The surface that this antibody Fv covers on the JHE-like toxin PirA, from Pseudomonas aeruginosa, consists of an exposed loop of aromatic and polar residues, neighbouring strands bearing positive charges, and a small nonpolar patch to one side. Everything said here about structures and binding comes from computational prediction, not measurement.

The target sequence is: MEEKNSETQLIDRDADQVVSESPQGEKSVMQVRADLMVPAHQSAQGARWDTPIIPEIHPSYYVSNSGPADIVRAIFYWSHSFTSKWFEYSDVTVARGATERLSAPGNSLYYSKVVVFNDTDKPAYVSVSVAR

The starting Fv is: VH: EVKLVESGGGLVAPGGSLKLSCAASGFTFSYYEMSWVRQTPEKRLEWVAYITAPGNYKYYPDTVKGRFTISRDNAKNTLYLQMSSLKSEDTAIYYCIRPSRYDFYWGQGTTLTVSS VL: DVLMTQTPLSLPVSLGDQASISCRSSQTLLDDDGDTFLEWYLQKPGQSPKLLIYRVSNRFSGVPDRFSGSGSGTDFTLKISRVEAEDLGVYYCFQAYDLPVTFGGGTKLEIK

This is the structural model for those sequences.
């Protein structure tokens, strides 16, 4: 899997808050990217919620693709409290100009993220937002 | 402070059974995944069981699968390991573990000896 | 399962020596976030293991700076620049990348 550092910066008006922190620096942090650019043949993180201390019900997300890439794939991942391995729960494909709902599980989680994959030759401008 | 106290170890003949307990305090037990790790006389550390916070999913390595059962009682803040069909290679110190991505919290251990 | 192979199994030293312990994993430990959850523990006689190094190279609180960790991918090293008597014991590497979480076989650091 390809990792990109562009996903480390929050670009969202609904700024994340550090809710709590463990002695080793674990933090409860939520990030949602309303303005995400996914370069051709790359992936980027569109949302992240870490609740390592108190597990929470994590939300579903809407994923919009403004193009110019004709299609992207978004995957909802989760992880256990003690391993760094990510497990796929659900995925959607999002055509240029479309918005799709990416489903979360109904149980409490410690970690979740949304990763957007662009396997096309063009950049993808993507918006991720919390679904109700 | 996080505190994990194991009990129930002892001497058991091969083929026998034993149930270990771990009393947890200093944290909200029901929020945390829990595990058992054993240390053999040769000082090898081996993961032997894992259980999710609500108790609805359990994992075992092949060396103990079918013989060991991890369980928890979230109302009593207690983790359990039921062991059966015990073998000499199960002789070890058994540690109760609250795992995390940065550090495992370890109990002090309880010793199982399987001797013929 | 991810196999963690430590070398050497026994490391006799004189006090004040440098010590180097190697750990190799059977697969990459680089996770999707670009992190590597590779840890080093020291177990002194009669104690449970205690964390020394987390995420390859970060010293845990209270660990002296003579301990350092390095490596990436599948190859990792713990170094002790000047061994002191309180450093003696068994050192373990540990991975939290995949289930089951696994330990190296241990390296006993002992006086020559």
């Amino acid at each position: 899997m390809e990792e990109k550092n562009s996903e480390t910066q929050l670009i969202d008006r609904d700024a994340d808050q550090v809710v709590s922190e463990s002695p080793q620096g674990e933090k409860s942090v939520m990030q949602v990217r309303a303005d995400l650019m996914v370069p051709a043949h790359q992936s980027a993180q569109g949302a992240r919620w870490d609740t390592p201390i108190i597990p929470e019900i994590h939300p579903s997300y809407y994923v919009s693709n403004s193009g110019p890439a004709d299609i992207v794939r978004a995957i909802f991942y989760w992880s256990h409290s003690f391993t760094s391995k990510w497990f796929e729960y659900s995925d959607v494909t999002v055509a240029r100009g479309a918005t799709e709902r990416l489903s979360a599980p109904g149980n409490s989680l410690y970690y979740s993220k949304v990763v957007v994959f662009n396997d096309t030759d063009k950049p993808a401008y993507v918006s991720v937002s919390v679904a109700r | 402070e996080v505190k994990l106290v194991e009990s129930g170890g002892g001497l058991v003949a091969p083929g026998g059974s034993l149930k270990l307990s771990c009393a947890a305090s200093g944290f909200t037990f029901s929020y945390y995944e829990m595990s058992w790790v054993r240390q053999t006389p040769e000082k090898r550390l081996e993961w032997v069981a894992y259980i999710t916070a609500p108790g609805n999913y359990k994992y075992y390595p092949d060396t103990v699968k079918g013989r060991f059962t991890i369980s928890r009682d979230n109302a009593k803040n207690t983790l359990y390991l039921q062991m059966s069909s015990l073998k000499s290679e199960d002789t070890a110190i058994y540690y109760c573990i609250r795992p995390s991505r940065y550090d495992f919290y370890w109990g002090q251990g309880t010793t199982l000896t399987v001797s013929s | 399962d991810v196999l963690m192979t430590q070398t050497p199994l026994s490391l006799p030293v004189s006090l004040g020596d440098q010590a180097s312990i190697s750990c190799r994993s059977s697969q990459t430990l680089l996770d999707d976030d670009g992190d590597t959850f590779l840890e080093w523990y020291l177990q002194k006689p009669g104690q449970s293991p205690k964390l020394l190094i987390y995420r390859v190279s970060n010293r845990f609180s209270g660990v002296p700076d003579r301990f350092s960790g390095s490596g990436s991918g599948t190859d990792f090293t713990l170094k002790i620049s000047r061994v002191e008597a309180e450093d003696l014991g068994v050192y373990y590497c540990f991975q939290a990348y995949d289930l089951p979480v696994t330990f190296g076989g241990g390296t006993k650091l002992e006086i020559k």

Numbering is sequential along each chain, rather than by an antibody scheme. The exposed target loop runs from His80 to Trp86. The heavy chain meets its first half, and the light chain mainly its second half and the nearby Arg48 and Lys113. Each step mutates the incumbent, the best design so far, and is compared with it.

Step 1. Heavy-chain Tyr32Phe with light-chain Asp31Tyr/Arg55Tyr/Ala96Thr is predicted to render the binder less potent. Light-chain Tyr31 rests against target Ser84 and Trp86 but lacks the aspartate's hydrogen bond to Ser84, while Thr96 bonds to the backbone of target Phe82 instead of to Thr83 and Ser84. Heavy-chain Phe32 reaches target Pro55, and light-chain position 55 stays out of steady contact. The binder shifts, so disturbed hydrogen bonding along the loop is a plausible cause.

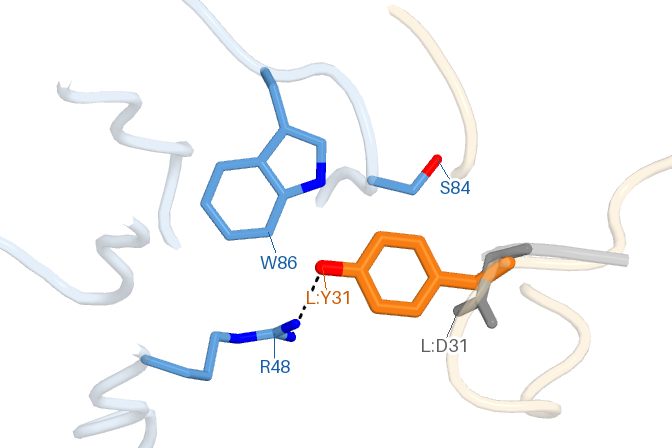
Light-chain Asp31Tyr near target Arg48, Ser84 and Trp86, with the old binder laid onto the new pose, the old side chain gray, the new one orange and target residues blue. Dashes in these pictures mark polar contacts in a single prediction; only those that persist from model to model count as bonds in the text.

Step 2. One would expect the heavy-chain Glu33Asp/Ser100Ala variant to bind more weakly than the incumbent. Glu33, in CDR-H1, hydrogen-bonds to target His80 and Ser81 and lies against Phe82. Aspartate, one carbon shorter, retains Ser81 and Tyr110 but loses His80 and Phe82. Position 100 only grazes the target either way, so lost reach is the likelier explanation.

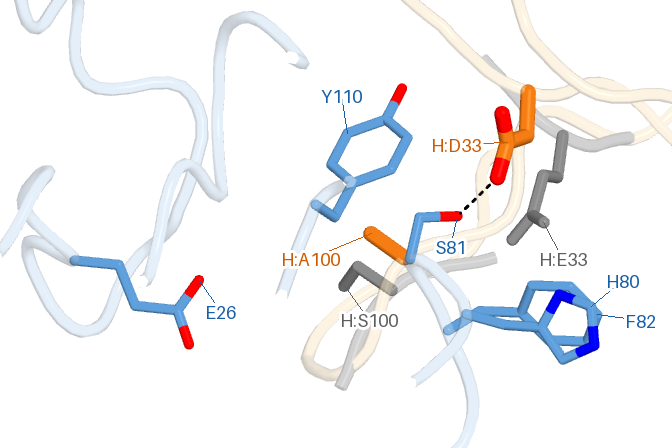
Heavy-chain Glu33Asp/Ser100Ala with target His80, Ser81, Phe82 and Tyr110.

Step 3. Introduced into the incumbent, heavy-chain Pro99Asp with light-chain Tyr97Phe produces a large predicted loss in binding, and no reliable pose emerges. Heavy-chain Pro99, in CDR-H3, normally sits against target Phe82, where burying a carboxylate would probably be costly. Light-chain Tyr97 bonds to the target through its backbone, which phenylalanine could also do.

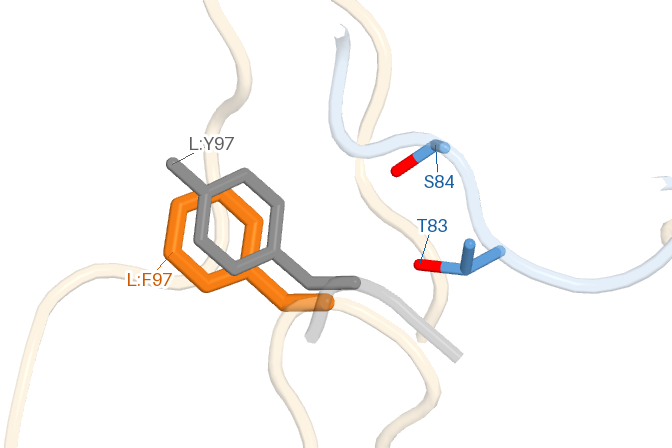
Light-chain Tyr97Phe, laid onto the earlier pose, beside target Thr83 and Ser84.

Step 4. If heavy-chain Tyr102Asn and light-chain Phe60Tyr are made, binding is likely to be comparable. Heavy-chain Asn102 keeps the tyrosine's contacts with target Gln24 and Glu26 and adds a hydrogen bond to the Gln24 backbone. Light-chain Tyr60 also settles against Gln24, but light-chain Asp32 loses its salt bridge to target Lys113. The starting design remains the incumbent.

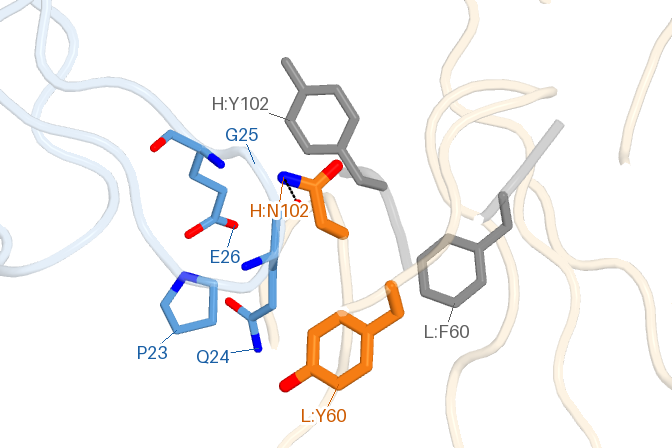
Heavy-chain Tyr102Asn and light-chain Phe60Tyr with target Pro23 to Glu26.

Step 5. Heavy-chain Pro99Gln with light-chain Asp32Tyr renders the binder far less potent in the prediction, leaving its placement uncertain. A polar side chain again replaces the proline beside target Phe82, and light-chain position 32 gives up the charge that paired with target Lys113. Either change could be responsible.

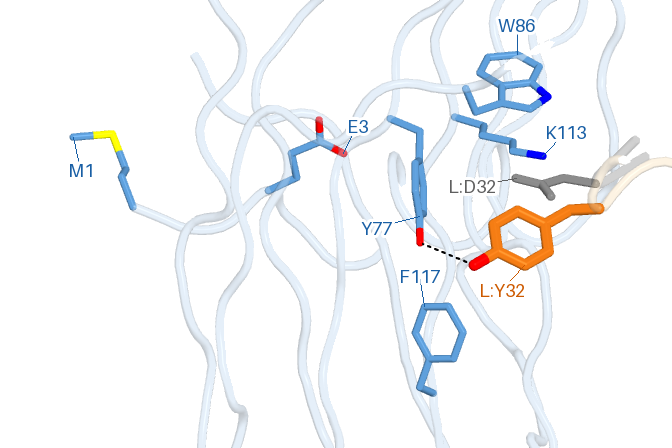
Light-chain Asp32Tyr with target Tyr77, Trp86 and Lys113.

Step 6. One would expect heavy-chain Arg101Tyr with light-chain Asp98Pro to bind much more weakly, and the complex cannot be modelled with confidence. In the incumbent, heavy-chain Arg101 hydrogen-bonds to target Ser79, Ser81 and Thr83 and lies against Phe82 and Tyr111, despite the like charge of Arg48 nearby. A rigid ring may fit this site poorly. The proline also removes light-chain Asp98's salt bridge to target Lys85.

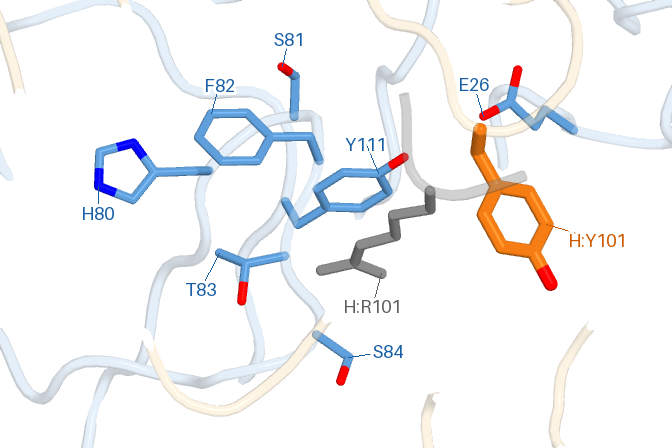
Heavy-chain Arg101Tyr, laid onto the earlier pose, with target His80 to Ser84 and Tyr111.

Step 7. Light-chain Asp33Tyr/Arg55Tyr produces no net change in computed binding. Asp33, in CDR-L1, forms salt bridges with target Arg48 and Lys113; tyrosine offers only a hydrogen bond to Lys113, and position 55 still has no steady partner. The binder shifts, and new contacts from heavy-chain Tyr31 to target Ser108 and heavy-chain Tyr32 to target Pro55 may compensate.

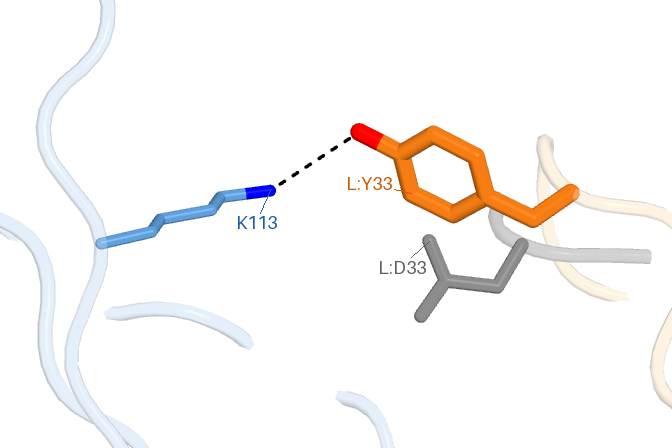
Light-chain Asp33Tyr beside target Lys113, with the old binder laid onto the new pose.

Step 8. With heavy-chain Pro99Leu and light-chain Asp31Asn, binding is predicted to be better. Leucine preserves the nonpolar contact with target Phe82 and may fill that space more fully. Light-chain Asn31 hydrogen-bonds to the backbone of target Ser84; unlike aspartate, its side chain can donate such a bond. Light-chain Asp33 gains target Trp86, although its neighbour Asp32 loses the Lys113 salt bridge. The credit cannot be divided, and both mutations enter the incumbent.

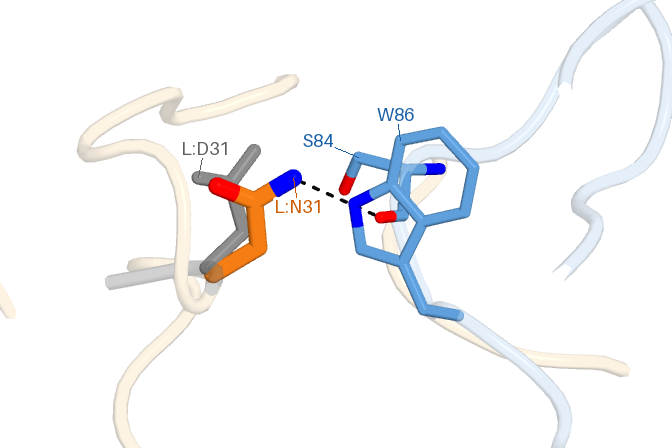
Light-chain Asp31Asn with target Ser84 and Trp86.

Step 9. Heavy-chain Arg101Gly with light-chain Tyr97Phe leaves predicted potency about where it was. Glycine abandons the arginine's network, and in a shifted pose it bonds backbone to backbone with target Pro52. Light-chain Phe97 contacts target Thr83 and Ser84 instead of Lys85. The arginine is thus dispensable here, perhaps because glycine lets the binder resettle. Tolerance of Phe97 also points to Pro99Asp in step 3, though the background differs.

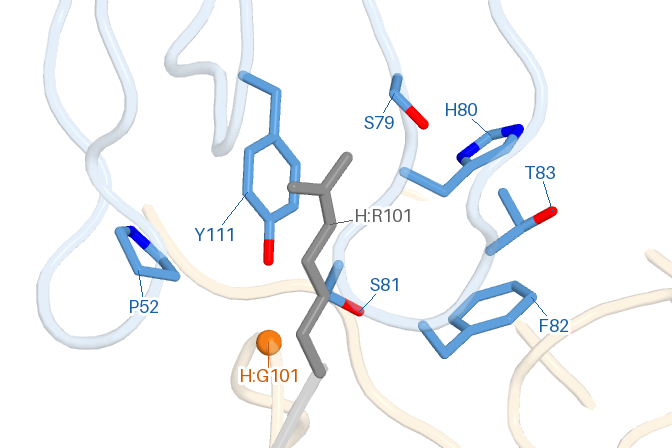
Heavy-chain Arg101Gly with target Pro52, Ser79 to Thr83 and Tyr111.

Step 10. One would expect the heavy-chain Tyr50His/Ala53Ile variant to bind about as tightly as the incumbent. In CDR-H2, His50 stays against target Phe82 but loses the tyrosine's hydrogen bond to His80, and Ile53 merely brushes the target. Heavy-chain Glu33 picks up a bond to His80, which may offset the loss. Neither mutation is kept.

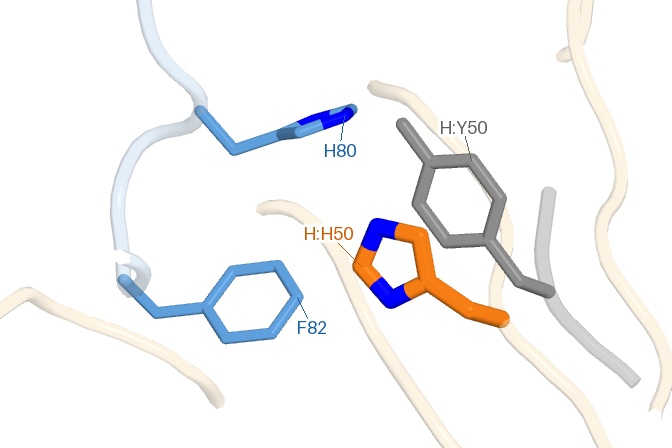
Heavy-chain Tyr50His with target His80 and Phe82.

Step 11. Introduced into the incumbent, light-chain Asp32Gln/Tyr97Ser produces a predicted gain in binding. Asp32 has by now almost lost touch with target Lys113, whereas the longer glutamine hydrogen-bonds to it and lies against Trp86. In CDR-L3, Ser97 trades contact with target Lys85 for a hydrogen bond to Ser84. Heavy-chain Glu33 also regains target His80. Both mutations are carried forward.

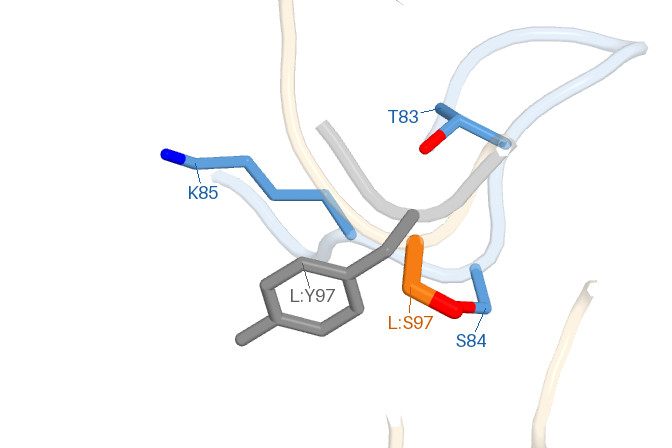
Light-chain Tyr97Ser with target Thr83, Ser84 and Lys85.

Step 12. If heavy-chain Tyr102Asp and light-chain Gln32Asp are made, binding is likely to be similar. Heavy-chain position 102 lets go of target Gln24 and Glu26, and light-chain position 32 loses Trp86 and its bond to Lys113. The contacts do not explain why this costs so little, and the result cautions against crediting glutamine alone for step 11.

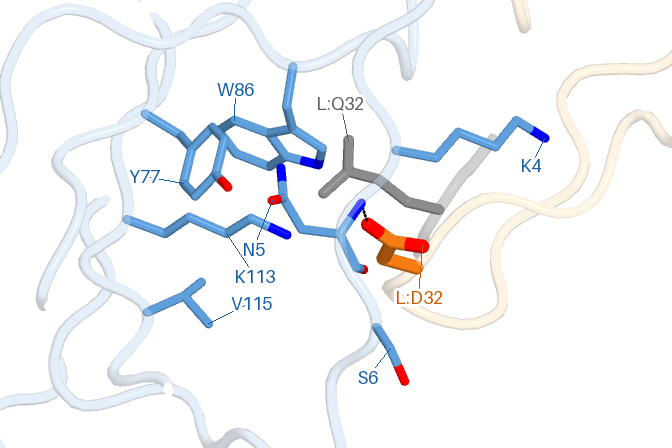
Light-chain Gln32Asp with target Tyr77, Trp86 and Lys113.

Step 13. Heavy-chain Arg101Leu with light-chain Asp33Ser is predicted to render the binder far less potent, with no dependable pose. Leucine cannot supply the arginine's side-chain hydrogen bonds, and serine cannot form salt bridges with target Arg48 and Lys113. Each position has tolerated another replacement, so the trouble may lie in these particular side chains or in losing both polar networks together.

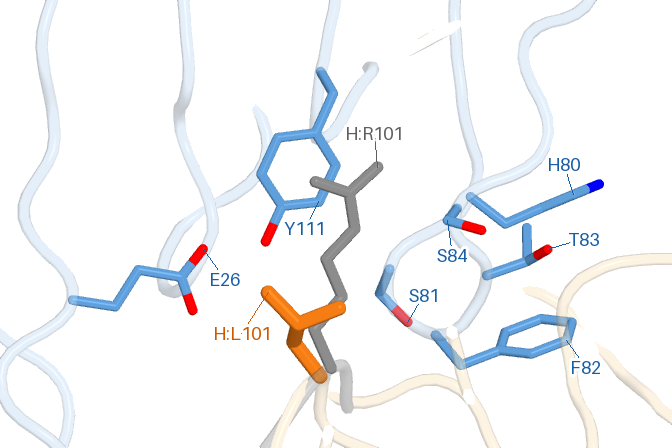
Heavy-chain Arg101Leu, laid onto the earlier pose, with target His80 to Ser84 and Tyr111.

Step 14. One would expect heavy-chain Ser100Ala with light-chain Ser97His to bind about as tightly as the incumbent. Histidine keeps the bond to target Ser84 and restores contact with Lys85, while heavy-chain Glu33 loses target His80 and Phe82. Heavy-chain Ala100 remains marginal, which supports blaming Glu33Asp in step 2. The incumbent stands.

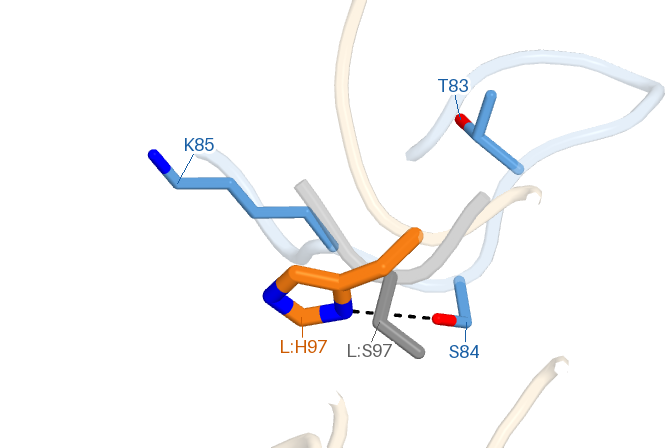
Light-chain Ser97His with target Thr83, Ser84 and Lys85.

Step 15. Heavy-chain Leu99Val with light-chain Asp33Trp produces a loss in modelled binding. Tryptophan spreads over target Tyr77, Trp86, Lys113 and Val115 but forfeits the aspartate's salt bridges and hydrogen bond. Valine still touches target Phe82, with less bulk. Because tyrosine was tolerated at light-chain position 33, lost charge alone is an incomplete explanation; the larger ring or the shorter valine may contribute.

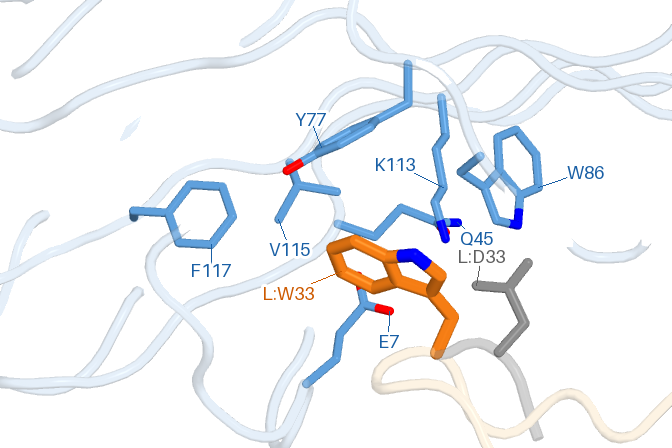
Light-chain Asp33Trp with target Tyr77, Trp86, Lys113 and Val115.

Step 16. If heavy-chain Tyr31Trp/Ser100Ala and light-chain Ala96Lys/Ser97Tyr are made, binding is likely to be better. Heavy-chain Trp31 keeps its backbone bond to target Tyr110 and extends its coverage from Ile54 and Pro55 to Ile53, a sensible match of a broad ring to a nonpolar patch. Light-chain Lys96 retains a backbone bond to target Ser84 but not Thr83, and the restored Tyr97 bonds to the Ser84 and Lys85 backbones. Heavy-chain Ala100 still hardly engages. No mutation is isolated, and all are kept.

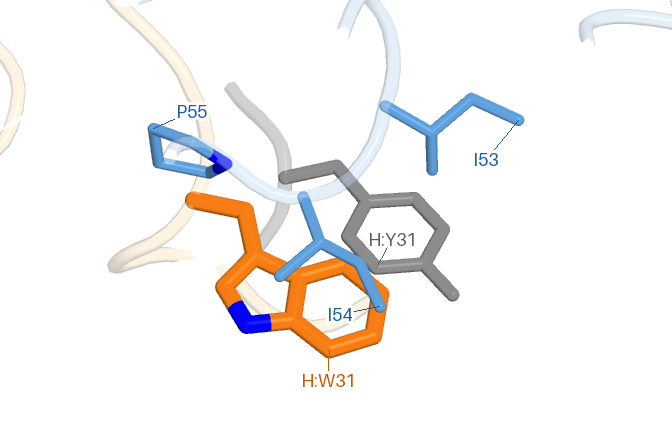
Heavy-chain Tyr31Trp with target Ile53, Ile54 and Pro55.

This design is the best overall, with a confidently modelled interface and far better predicted binding than the start. It carries heavy-chain Tyr31Trp/Pro99Leu/Ser100Ala and light-chain Asp31Asn/Asp32Gln/Ala96Lys.

Its sequence is: VH: EVKLVESGGGLVAPGGSLKLSCAASGFTFSWYEMSWVRQTPEKRLEWVAYITAPGNYKYYPDTVKGRFTISRDNAKNTLYLQMSSLKSEDTAIYYCIRLARYDFYWGQGTTLTVSS VL: DVLMTQTPLSLPVSLGDQASISCRSSQTLLNQDGDTFLEWYLQKPGQSPKLLIYRVSNRFSGVPDRFSGSGSGTDFTLKISRVEAEDLGVYYCFQKYDLPVTFGGGTKLEIK

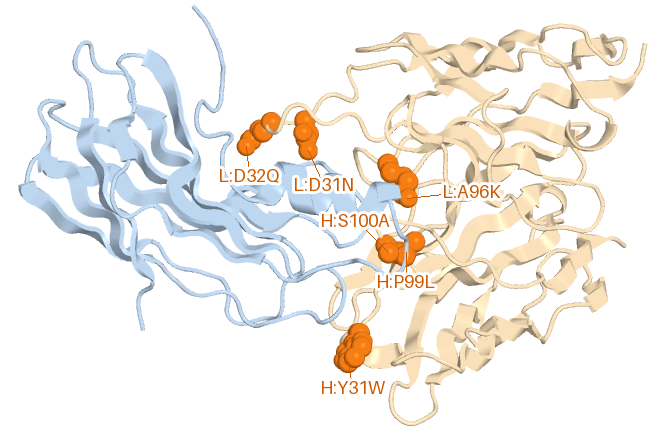
The whole final complex, with the target pale blue, the binder pale orange and side chains that differ from the start as orange spheres.

The predictions favor a binder that encloses target Phe82 in nonpolar side chains, including leucine at heavy-chain position 99, and lines the rest of that loop with hydrogen bonds. These come from glutamate at heavy-chain 33, arginine at heavy-chain 101, asparagine at light-chain 31 and the backbone of light-chain 96 and 97. Around this core, the best model has tryptophan at heavy-chain 31 on the target's Ile53 to Pro55 patch, and aspartates at light-chain 33 and 98 facing target Arg48, Lys113 and Lys85. Heavy-chain 100 and 102 and light-chain 97 appear permissive.

The changes to avoid, each seen only alongside other mutations, are a polar residue at heavy-chain 99, a shorter acid at heavy-chain 33, leucine or tyrosine at heavy-chain 101, and large rings at light-chain 31 or 32. Tryptophan or serine at light-chain 33 and proline at light-chain 98 also appear only in designs predicted to bind more weakly.